# Tuning a minibinder against a Leptospiraceae DUF2147 protein

The target is a DUF2147 domain-containing protein from a Leptospiraceae bacterium.

Target sequence: MSRNKIVLLTGSLLYLLSQPLFAADPDAYMGTWLTQDGDSKITLFRCGKDTNGDGKLDNACGKITWLKEPNYPAGDQEAGKPKHDRNNPNASKRSRPIQGMFLVWGFQWDGSKWAGGNIYNPTDGKTYSCFLDLQSANKLLVRGFVGVSFLGKTVYWSR

Starting minibinder: MDFFPFKPPSGWELDPEGMTEEAKEFVRKYLKEKGIPYDDNVSLTDEQAQELLKALRENGFAK

All structures and binding effects here are computed estimates, and none has been tested experimentally.

## 1. Phe6 to Tyr, Pro8 to Asp, Leu56 to Lys

This mutant's engagement with the target likely fades sharply. In the parent, here the starting design, loop residue Pro8 rests against target Thr123, Phe6 grazes that same region, and Leu56 in the second helix lies against target Phe150. The mutant cannot be placed reliably, so its contacts are unknown. Putting charges at two nonpolar contacts may be the cost, and the parent stays.

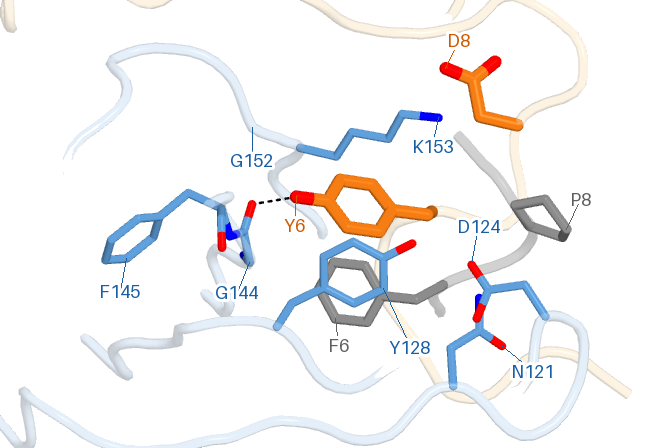
Phe6 to Tyr and Pro8 to Asp near target Asn121, Tyr128 and Gly144, with old side chains gray, new ones orange and target residues blue. The close-ups each come from a single predicted structure, whose polar contacts are dashed; a bond that most other predictions lack is treated as absent in the text.

## 2. Pro5 to Val, Trp12 to Thr, Leu56 to Phe

Predicted affinity for the target drops steeply, and no dependable complex emerges. The parent's Trp12 reaches from its loop across target Tyr128, Phe145, Val146, Leu151 and Gly152, a largely hydrophobic surface that a small threonine could hardly cover. That makes it the leading suspect, although Leu56 also changes, as does Pro5, which only brushes target Ile119.

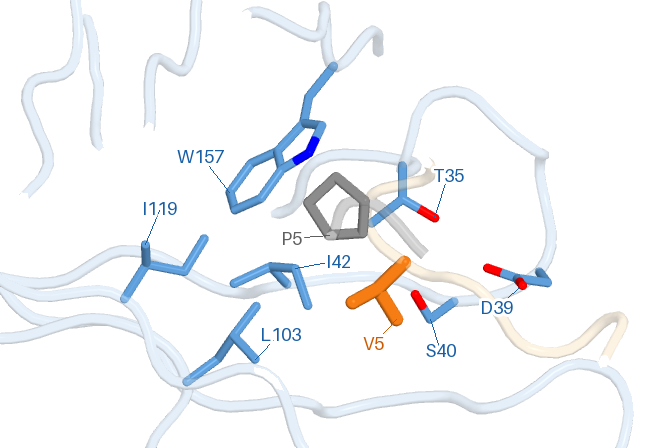
Pro5 to Val near target Thr35, Ile42 and Ile119, with the mutant laid onto the parent's pose.

## 3. Met19 to Gln, Leu44 to Ile

In the model, this pair seems unfavorable to binding. Gln19 keeps methionine's contact with target Phe150 and adds a hydrogen bond to target Ser149, while Ile44 skims target Leu151 just as leucine did. A few contacts form elsewhere, but binder Asp15 and Leu56 stop pressing against Phe150. The new hydrogen bond may not repay the disturbed packing around that ring.

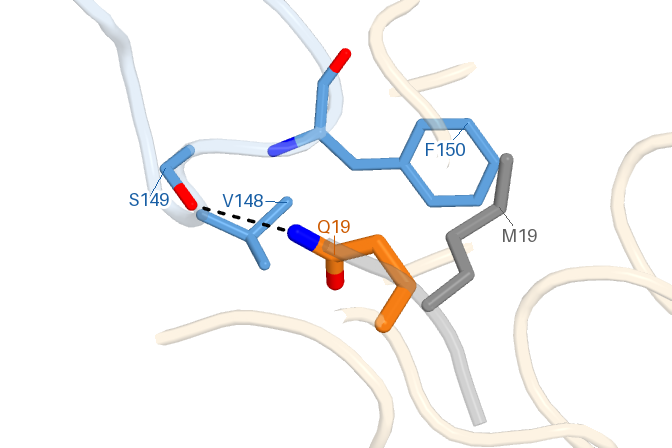
Met19 to Gln beside target Val148, Ser149 and Phe150.

## 4. Asp2 to Gly, Phe6 to Tyr, Asp15 to Glu

This mutant shows essentially unchanged predicted binding. Tyr6 settles against target Ile119, Gly144 and Lys153, and hydrogen-bonds to the Gly144 backbone. Gly2, however, gives up aspartate's contact with target Thr123. The longer Glu15 keeps its backbone bond to target Phe150 and forms a salt bridge with target Arg143, while binder Glu13 loses its own bridge to that arginine. The gains and losses appear to cancel, and the parent is retained.

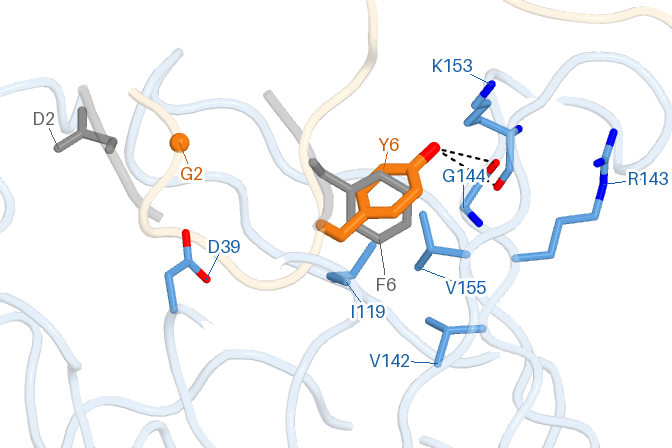
Phe6 to Tyr and Asp2 to Gly, with target Asp39, Ile119, Gly144 and Lys153.

## 5. Phe3 to Met, Leu56 to Phe

When these mutations are introduced, the modeled complex is weaker, and its arrangement becomes uncertain. Phe3, in the N-terminal loop, has no lasting target contact in the parent, whereas Leu56 meets target Phe150. Phenylalanine keeps position 56 hydrophobic, but its broad, rigid ring may fit less well than leucine. An effect from Met3 cannot be excluded.

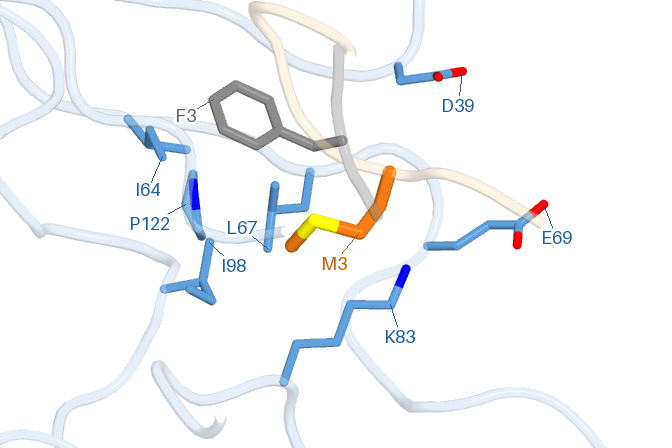
Phe3 to Met near target Ile64, Leu67 and Pro122.

## 6. Pro5 to Ala, Gly18 to Pro, Gln50 to Glu

Predicted affinity following these mutations turns out much lower, with no trustworthy placement on the target. The old contacts do not explain it: Pro5 and Gly18 only graze target Ile119 and Phe150, respectively, and Gln50 in the second helix has no regular partner. Removing one proline and replacing a flexible glycine with another could alter the shapes the loop can adopt.

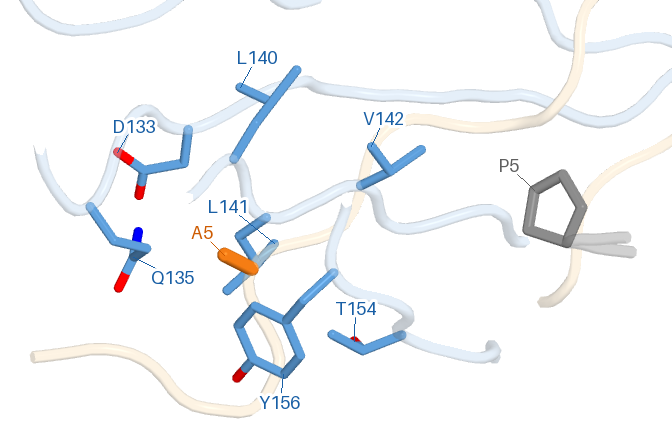
Pro5 to Ala with target Leu140, Val142 and Tyr156, the mutant laid onto the parent's pose.

## 7. Phe3 to His, Glu13 to Ala

The mutant's hold on the target likely loosens. The parent's Glu13 forms a salt bridge with target Arg143, leans on target Lys153 and makes a backbone hydrogen bond with target Gly152. Alanine could keep the backbone bond but cannot supply the charge. This is a plausible cause, though His3 comes with it and the mutant's pose is too uncertain to check.

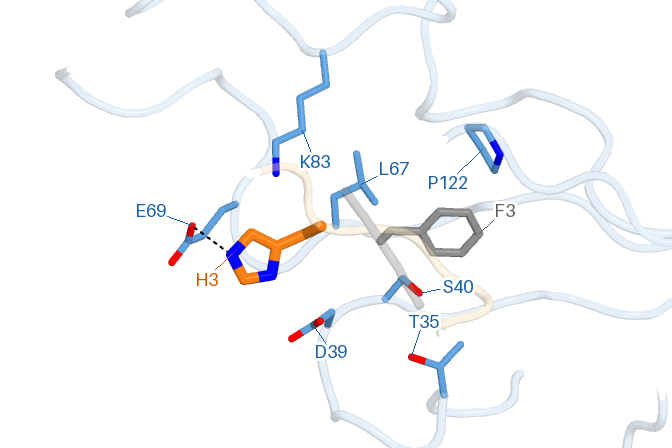
Phe3 to His near target Thr35, Leu67 and Pro122.

## 8. Phe3 to His, Trp12 to Met, Ala62 to Phe

Computed affinity for the target decreases, again without a well-defined complex. Methionine is hydrophobic but lacks the flat face that Trp12 lays across the target's Tyr128 and Val146 patch, so shape may matter as well as greasiness. His3 and the added bulk at position 62, where alanine just reaches target Val148, could also contribute.

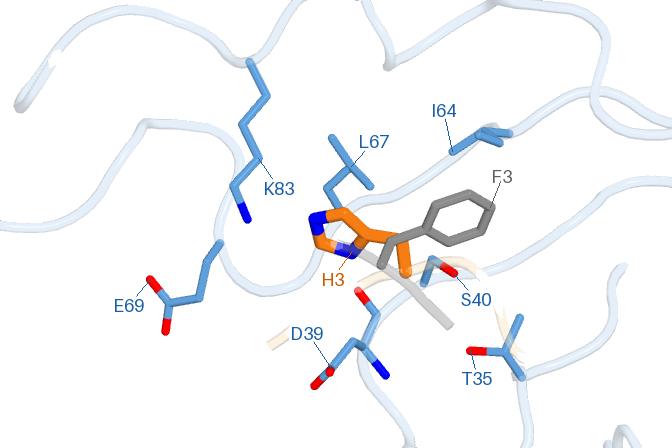
Phe3 to His with target Asp39, Ile64 and Leu67.

## 9. Pro8 to Glu, Gly18 to Ala

These two loop mutations together seem inconsequential for predicted binding. Glu8 loses proline's contact with target Thr123, while the new methyl group of Ala18 turns a glancing approach to target Phe150 into real packing. Either both effects are small or they offset each other. Neither mutation is carried forward.

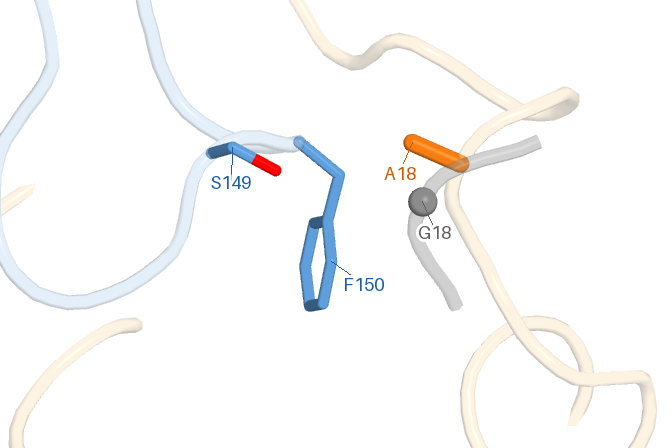
Gly18 to Ala beside target Ser149 and Phe150.

## 10. Asp15 to Lys, Leu56 to Gln

This mutant shows far poorer predicted binding and finds no reliable position. Both original residues lie against target Phe150, and Asp15 also hydrogen-bonds to it through the backbone. Lysine brings a positive charge near target Arg143, where glutamate formed a salt bridge in mutant 4, and glutamine makes a hydrophobic contact polar. Either change could be responsible.

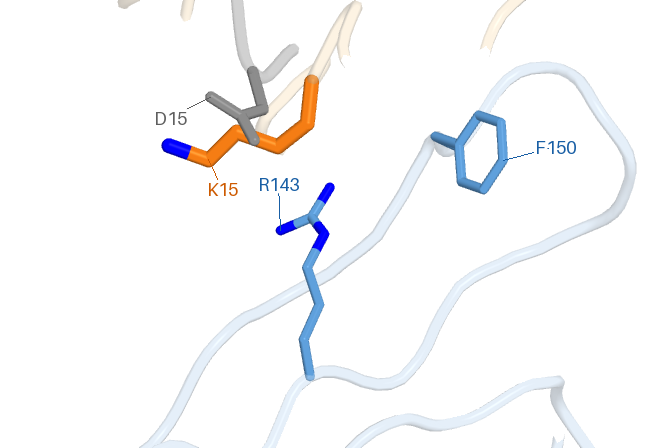
Asp15 to Lys near target Arg143 and Phe150.

## 11. Glu13 to Gln, Leu44 to Arg

With this pair introduced, the complex is predicted to be weaker, and its geometry is unresolved. Glutamine has nearly the shape of Glu13 but no charge to pair with target Arg143. As with Ala13, the result fits a preference for an acid here, though Arg44 also puts a charge where leucine skimmed the hydrophobic target Leu151.

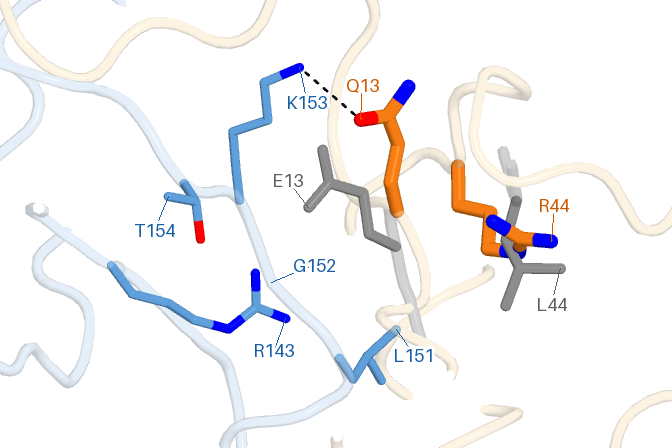
Glu13 to Gln and Leu44 to Arg, with target Arg143, Leu151 and Lys153.

## 12. Phe4 to Leu, Pro5 to Arg, Phe6 to Thr

Binding affinity after these mutations comes out higher in the model, and the binder shifts on the target. Phe4 lay against target Val155, whereas Leu4 nestles among target Ile119, Tyr128, Gly144 and Lys153. Arg5 replaces proline's faint contact with a salt bridge to target Asp37. Thr6 makes only light contacts, now around target Gln36 and Val155.

The N-terminal loop appears to find a better seat, combining hydrophobic packing with a charge pair, although no single mutation can take the credit. This mutant becomes the parent.

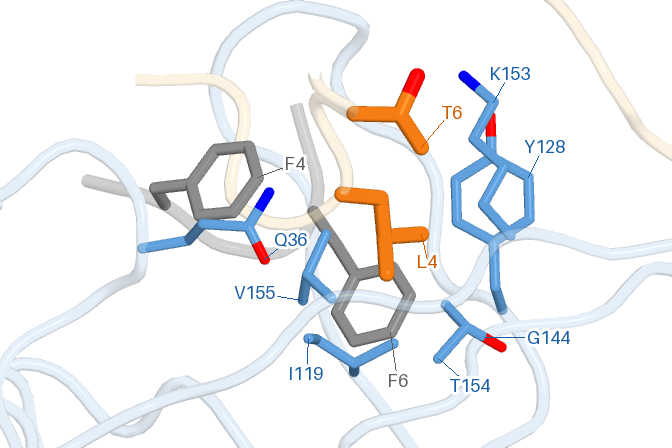
Phe4 to Leu and Phe6 to Thr near target Gln36, Ile119, Tyr128 and Val155, with the old binder laid onto the new pose.

## 13. Glu13 to Asp, Lys63 to Pro

Engagement with the target likely intensifies. In the new parent, Glu13 keeps its backbone bond to target Gly152 but no longer bridges to target Arg143. Asp13 makes both interactions, suggesting that the shorter acid suits this pose, and neighboring Leu14 gains contact with target Leu151. At the C terminus, Pro63 brushes target Gly147 and Val148, where lysine had no steady partner. The salt bridge is the more obvious explanation, but the mutations are not tested separately. Both are carried forward.

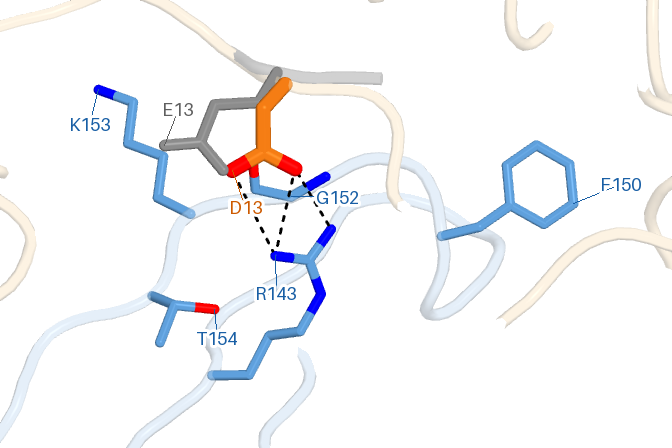
Glu13 to Asp with target Arg143, Gly152 and Lys153.

## 14. Gly11 to Ser, Gly18 to Ala

Placed in the updated parent, these mutations seem to hinder modeled binding. Ala18 again sits against target Phe150, and Ser11 grazes target Lys153 as glycine did. The losses lie farther away: binder Met1 leaves target Leu67, and both Met1 and Asp2 lose their backbone hydrogen bonds to target Thr123. Replacing glycines may restrict the loop enough to unseat the N terminus.

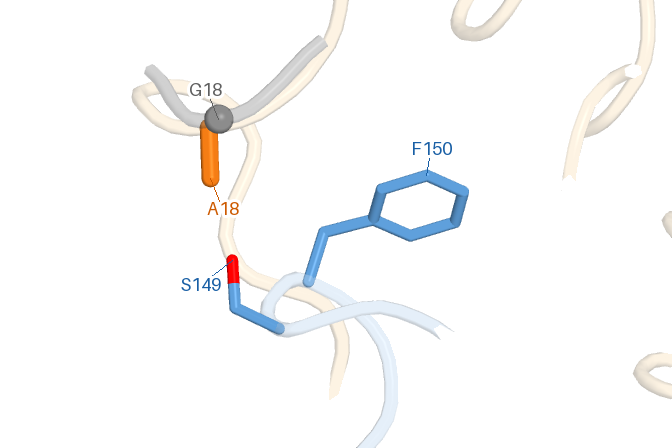
Gly18 to Ala next to target Ser149 and Phe150.

## 15. Gly11 to Ser, Gly18 to Ala, Asp39 to Thr

This mutant shows poorer predicted binding than the parent. Ser11 and Ala18 make the same contacts as before, and binder position 39, in a loop, stays clear of the target with either side chain. The pose shifts: binder Met1 moves from target Leu67 and Thr123 toward Tyr128, Gly144 and Phe145, and binder Asp2 loses its hydrogen bond to target Asn121. Once more, the cost may lie in a displaced N terminus.

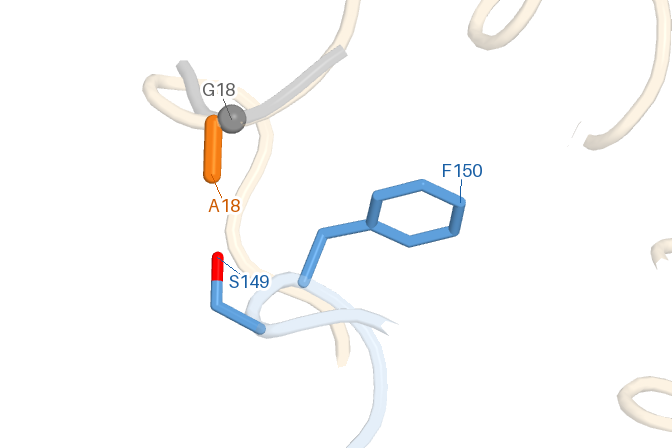
Gly18 to Ala, shown with target Ser149 and Phe150.

## 16. Gly11 to Ser, Asn41 to Asp

When this pair is introduced, the computed complex is weaker. Ser11 only skims target Gly152 and Lys153, and binder loop position 41 has no lasting contact before or after. Binder Trp12 gains contact with target Leu151, but Lys7 loses its packing and hydrogen bond with target Gln36. Ser11 is common to all three setbacks on this parent, which suggests that the loop prefers glycine there, though it is never tested alone.

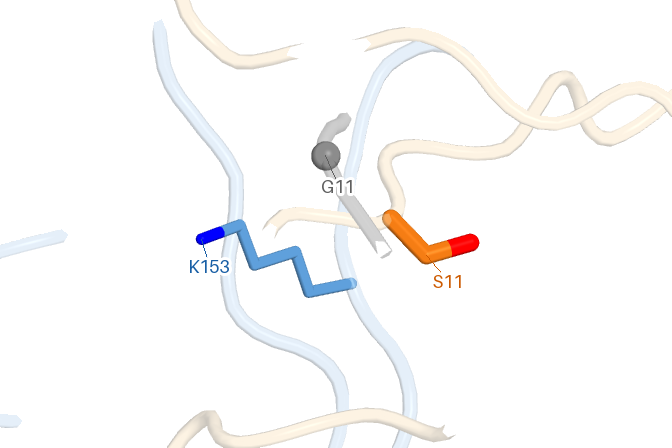
Gly11 to Ser beside target Lys153.

## What this target wants from a binder

The best design is mutant 13, carrying Phe4 to Leu, Pro5 to Arg, Phe6 to Thr, Glu13 to Asp and Lys63 to Pro. It is predicted to bind far better than the starting design, with a confidently modeled interface.

Final sequence: MDFLRTKPPSGWDLDPEGMTEEAKEFVRKYLKEKGIPYDDNVSLTDEQAQELLKALRENGFAP

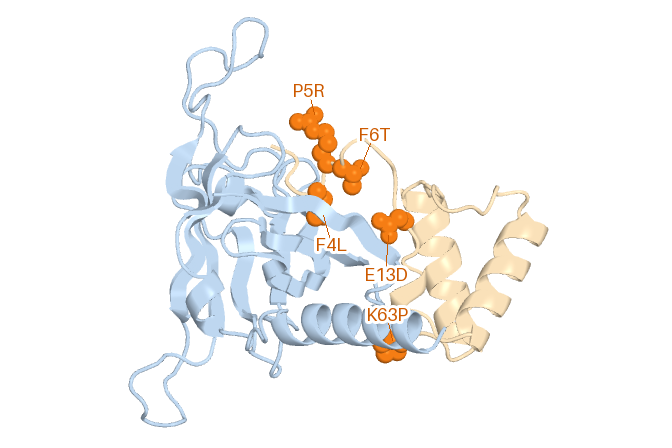
The final complex, with the target pale blue, the binder pale orange and the side chains that differ from the start as orange spheres.

The predictions favor a well-seated N-terminal loop. In the final model, binder Met1 and Asp2 hydrogen-bond to target Thr123, and Asp2 also bonds to Asn121. Phe3, unengaged at the start, fits against target Thr35, Ile64, Leu103 and Pro122. Leu4 provides a hydrophobic partner for target Tyr128, Arg5 a positive charge for Asp37, and Lys7 a hydrogen bond to the Gln36 backbone.

Further along, they favor a large aromatic at binder position 12, over target Tyr128 and Val146, and an acid at 13 for target Arg143, with aspartate in the best design. The backbones of binder residues 13 and 15 pair with target Gly152 and Phe150. The target's hydrophobic stretch from Val146 to Leu151 is covered by nonpolar side chains: Leu14, Met19, Ala49, Leu52, Leu53 and Leu56.

The models argue against shrinking Trp12, neutralizing position 13, putting a positive charge at 15, or replacing Leu56 or Gly11. Each of those changes came with other mutations, so these cautions are inferences. Extra local contacts do not always improve predicted binding, and they are best judged by whether the rest of the loop keeps its grip.